User: The target is Activator of Hsp90 ATPase homologue 1/2-like C-terminal domain-containing protein.

Target sequence: MNDQWKSFTKKIAIKAPMQKIYDAWTTQEGLESWFLRSAGATKKDGSKRPADEHYEPGDMFYWMWYGYPDSVYEEREVLELNGKDYFRFMFTDQCDVEVKLSQINDEHVMVELSQHNIPIEEDPKKNLYVGCGEGWLFYMTNLKSILEGGIDLRNKDESLKGVFNA

Starting minibinder: MARRKRKRVFVIEGYDLDTGEYNTLVVRRPAGTHRTVFEVKRLVHDKLGPANVVTGVDVEDILADDDDDD

All structures and binding effects here are computed predictions, not measurements. What does V40Y+K41W do in the binder?

Model: V40Y+K41W comes out far behind the starting sequence in the prediction. Originally, helix residue V40 rests against target V72, and K41 hydrogen-bonds to the backbone of target A166. The variant has no reliable pose, perhaps because two large rings crowd this spot.

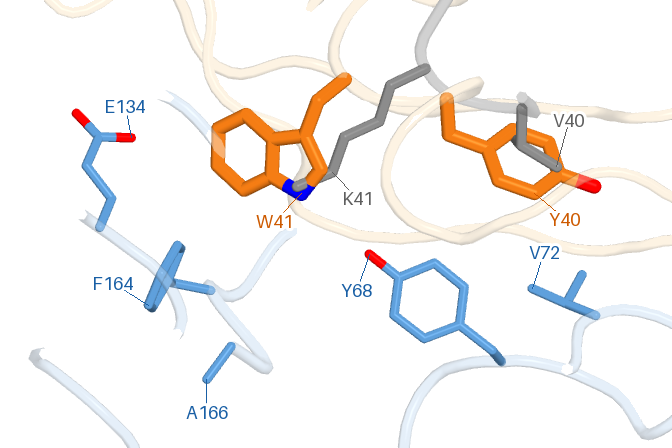
V40Y+K41W near target Y68, V72 and A166, with old side chains gray, new ones orange and target residues blue. Only one of the repeated predictions is pictured each time, with dashes for its possible hydrogen bonds; only those that persist from model to model count as bonds in the text.

User: What about R35N?

Model: R35N comes out ahead and becomes the parent sequence. Either loop residue forms backbone hydrogen bonds with target S71 and Y73, so those bonds don't explain the gain. Nearby, binder R8 and V59 replace R29 against target S71.

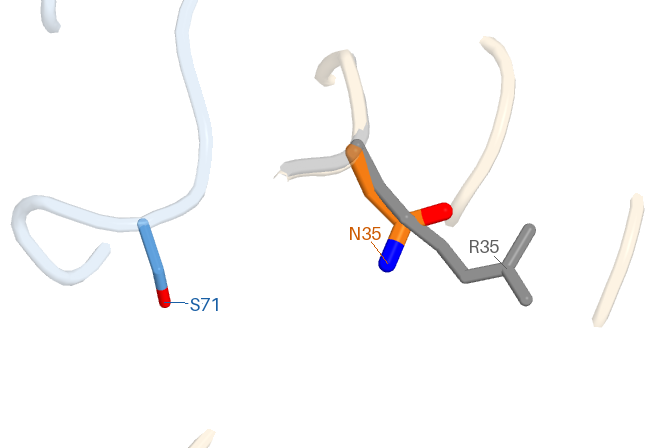
R35N beside target S71.

User: And V37I?

Model: The prediction puts V37I level with the parent sequence, which is kept. Both side chains reach from the helix to target W65 and Y68, so the extra carbon seems to add little.

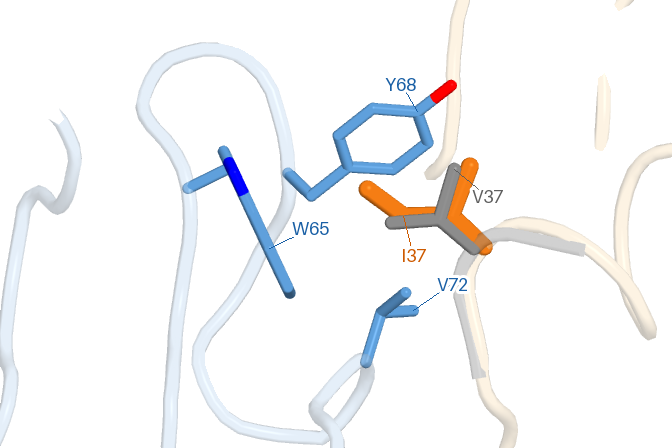
V37I with target W65, Y68 and V72.

User: How does V26D+V40I fare?

Model: V26D+V40I comes out ahead, and both mutations carry forward. Strand position 26 has no lasting target contact either way, while I40 keeps valine's contact with target V72. Binder F10 gains contact with that valine too, and binder R8 hydrogen-bonds to target S71. Isoleucine may fill the space better, but its effect isn't isolated.

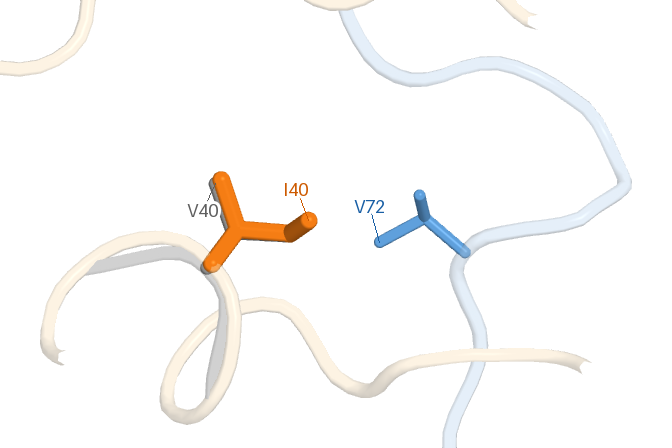
V40I beside target V72.

User: What happens with R8Y+K41M?

Model: R8Y+K41M falls far behind in the prediction. The hydrogen bonds from these positions to target S71 and A166 disappear, and the new side chains only graze target S71 and Y68. Binder F10, H45 and V54 also lose interactions, suggesting a wider disturbance.

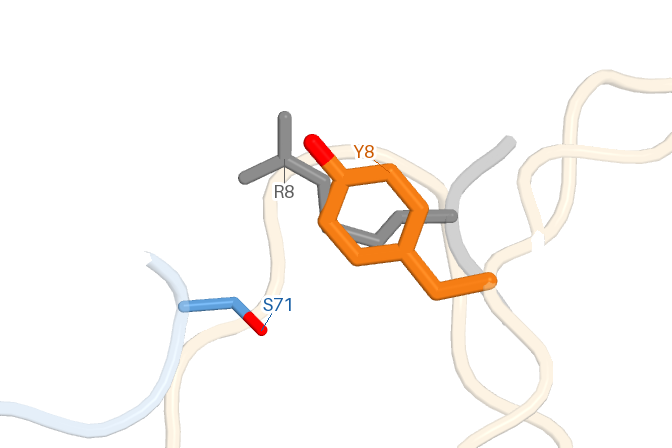
R8Y beside target S71.

User: And the charge reversal R42E?

Model: R42E comes out behind. This helix position trades a salt bridge with target D93 for one with target K126, and binder R8 loses its hydrogen bond. The new pairing appears to be a poorer substitute.

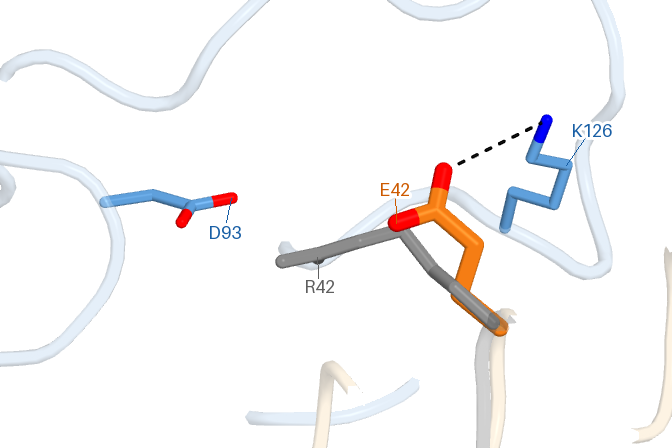
R42E with target D93 and K126.

User: What does V37L+F38T do?

Model: The prediction places V37L+F38T behind the parent sequence. Binder L37 keeps target Y68 but loses W65. In the helix, F38 lies against target T92, L128 and C132, whereas threonine just hydrogen-bonds to T92. Either loss of nonpolar contact could matter.

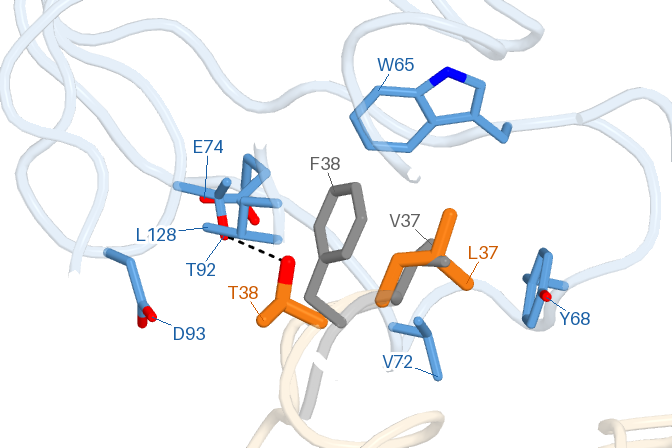
V37L+F38T with target W65, Y68, T92 and L128.

User: How about D46G+V57N?

Model: D46G+V57N ends up far behind. In the parent sequence, D46 forms a salt bridge with target K126, and V57 sits against target Y68 and P69. The variant cannot be placed with confidence. Glycine may loosen the helix, and polar asparagine may suit the strand's nonpolar contact poorly.

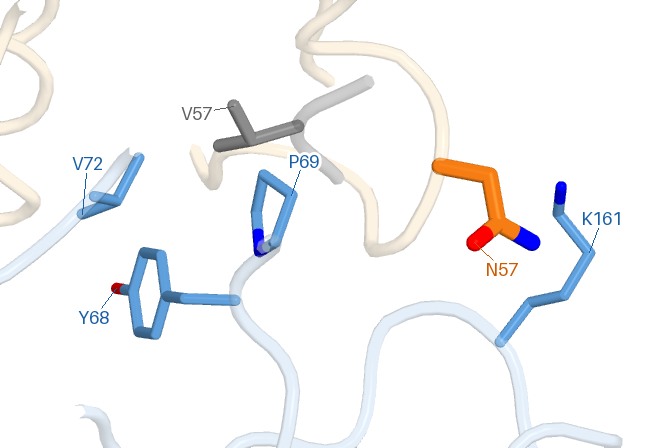
V57N laid onto the parent sequence's pose, near target Y68 and P69.

User: And V37L+K41E?

Model: V37L+K41E comes out behind. Leucine still meets target W65 and Y68 here, while E41 loses the bond to target A166 and only brushes Y68. Binder R8 also loses its hydrogen bond. This variant alone cannot separate the two mutations.

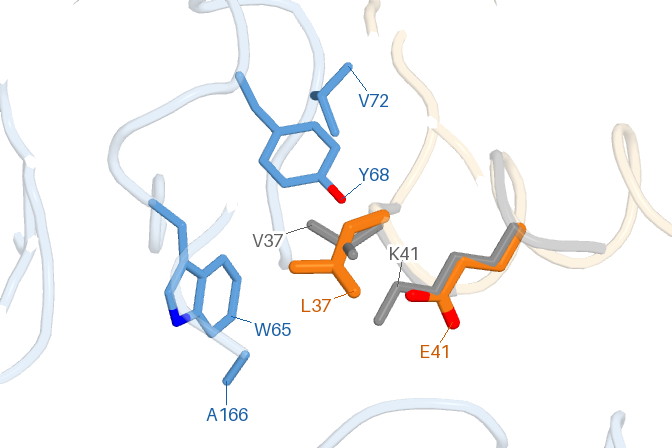
V37L+K41E with target W65, Y68 and A166.

User: What comes of F10D+P50V?

Model: F10D+P50V lands far behind in the prediction. Before, strand residue F10 covers target S71 and V72, and the backbone of loop residue P50 hydrogen-bonds to target K125. Afterward, no dependable pose emerges. A charge beside target V72 or a loop freed from proline's constraint could be responsible.

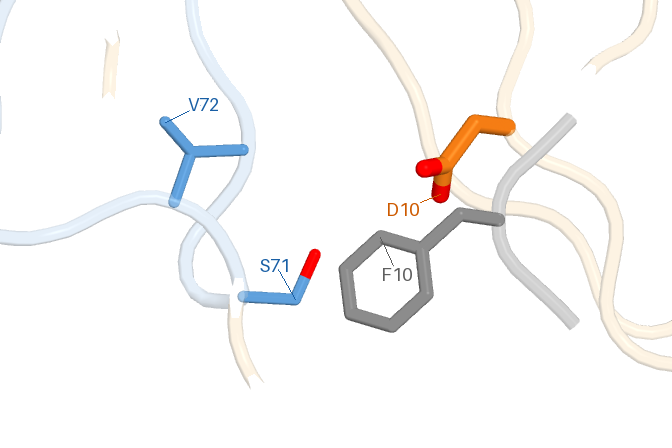
F10D with target S71 and V72.

User: What about N35L+T55Q?

Model: N35L+T55Q comes out ahead, giving the new parent sequence. Binder position 35 keeps its backbone bonds to target S71 and Y73, as strand position 55 does to target G162. Binder H34 and V37 lose contact with target S71 and W65, respectively. The contacts leave the gain unexplained.

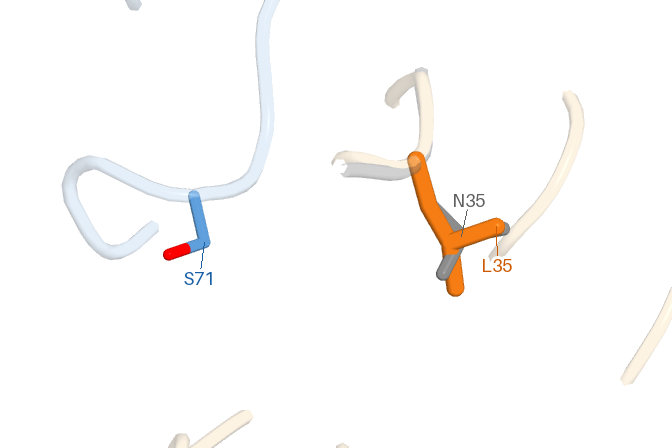
N35L beside target S71.

User: And D46P+Q55E?

Model: The prediction puts D46P+Q55E far behind. Binder E55 retains the backbone bond to target G162, but P46 loses the salt bridge to target K126, and neighboring H45 loses its hydrogen bond to target D123. Proline may distort the helix, though the new charge at 55 could contribute.

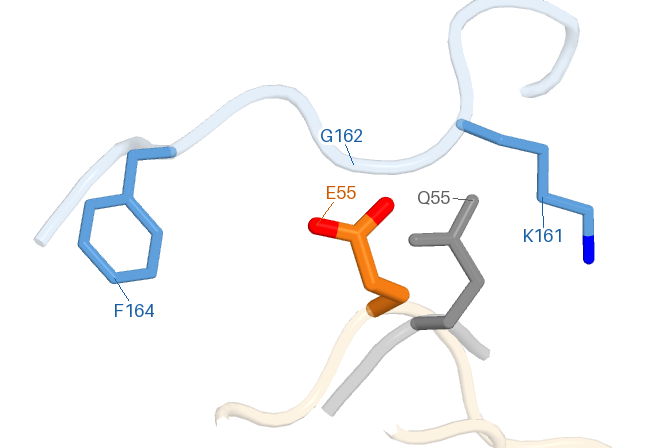
Q55E with target K161, G162 and F164.

User: How does F10Y+G56P do?

Model: F10Y+G56P comes out behind. Binder Y10 keeps phenylalanine's contacts and adds a hydrogen bond to the backbone of target S71. Proline meets target G162 and F164, where glycine only skimmed F164. However, binder R8 and Q55 lose their hydrogen bonds, which may outweigh the additions.

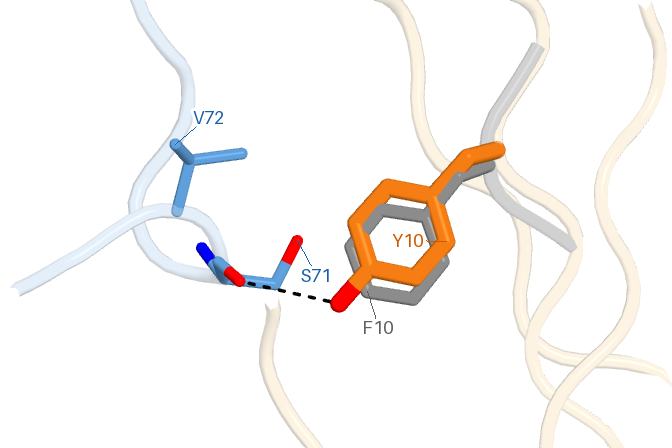
F10Y with target S71 and V72.

User: What happens with I40M+R42Y?

Model: I40M+R42Y drops far behind the parent sequence. Methionine reaches target Y68 as well as V72, while binder V57 loses its contact with that tyrosine. Binder Y42 leans on target K126 and lacks the salt bridge to D93. As with R42E, losing that bridge plausibly hurts, but I40M may share the blame.

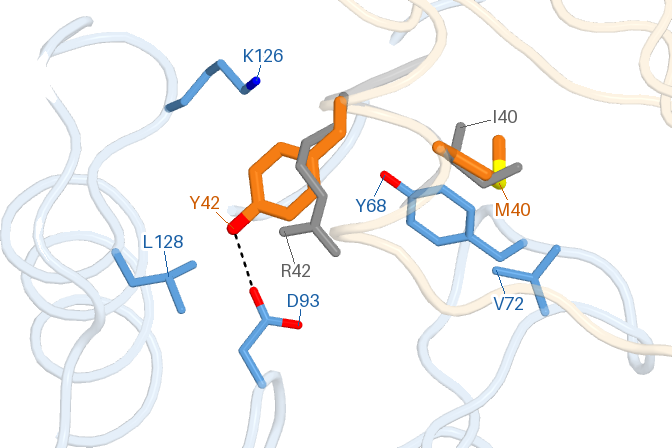
I40M+R42Y with target Y68, V72, D93 and K126.

User: And K41E alone?

Model: K41E comes out about even and is not kept. Its hydrogen bond to target A166 gives way to a glancing contact with Y68, so that bond seems dispensable. This points to leucine as the liability in V37L+K41E, although the parent sequence differs.

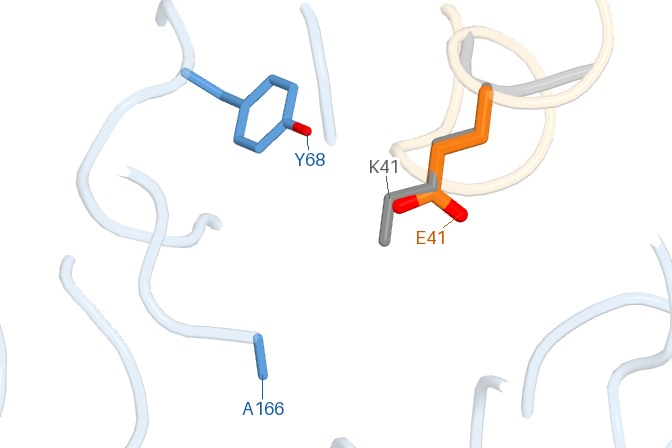
K41E with target Y68 and A166.

User: What about R6P+R28Y?

Model: R6P+R28Y leaves the prediction essentially unchanged, and the parent sequence stays. Neither strand position holds a steady target contact before or after, which probably explains the tolerance.

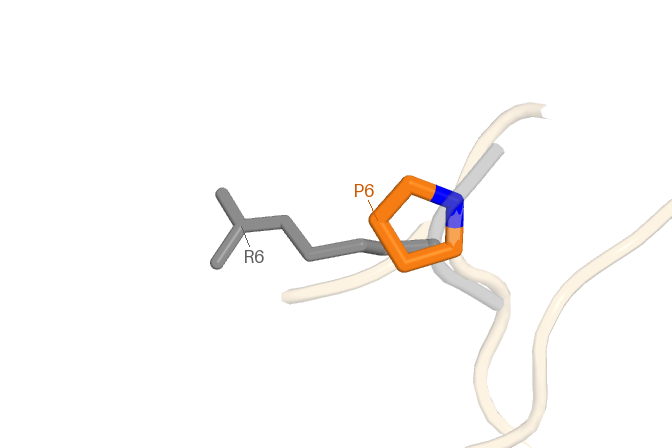
R6P, with no target residue close enough to draw.

User: And F38V?

Model: F38V comes out level and is not adopted. Valine keeps target T92 and L128 but loses C132, suggesting that a smaller nonpolar side chain suffices.

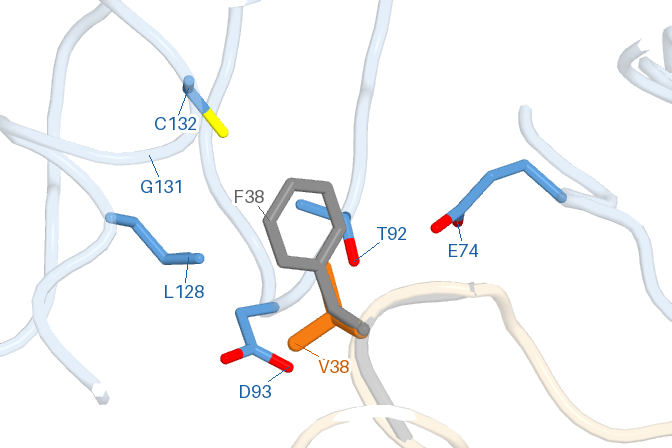
F38V with target T92, L128 and C132.

User: Which design is best overall, and what does this target want?

Model: The best is V26D+R35L+V40I+T55Q, far ahead of the start in predicted binding and with a confidently modelled interface.

Its sequence: MARRKRKRVFVIEGYDLDTGEYNTLDVRRPAGTHLTVFEIKRLVHDKLGPANVVQGVDVEDILADDDDDD

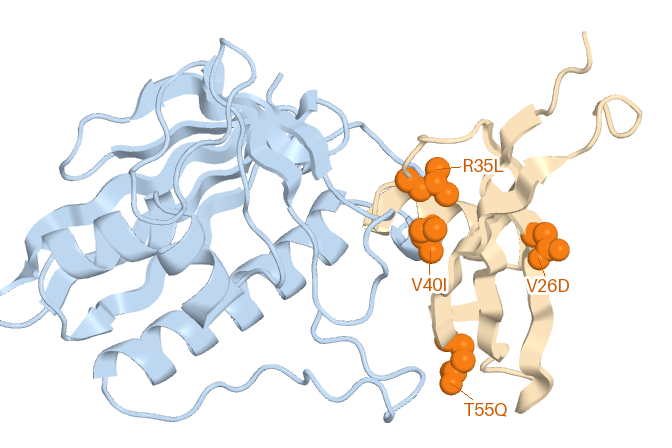
The whole complex, with the target pale blue, the binder pale orange and side chains differing from the start as orange spheres.

The predictions favor nonpolar binder side chains along the target's Y68 to V72 loop: F10 and I40 at V72, V37 and V57 at Y68, and V59 at P69. Binder position 37 accepts isoleucine, while both leucine variants fall behind. Position 38 takes phenylalanine or valine against target T92 and L128.

Around this core, they favor binder R42 paired with target D93. Binder D46, H45 and R8 also look worth keeping for their bonds to target K126, D123 and S71, respectively, though none is tested alone. Binder positions 35 and 55 bond through their backbones, with leucine and glutamine the best combination seen, and position 41 tolerates a charge reversal.

The predictions disfavor an acid at binder position 42. On the less certain evidence of paired mutations, they also argue against large rings at 40 and 41, glycine or proline at 46, and aspartate at 10 or asparagine at 57.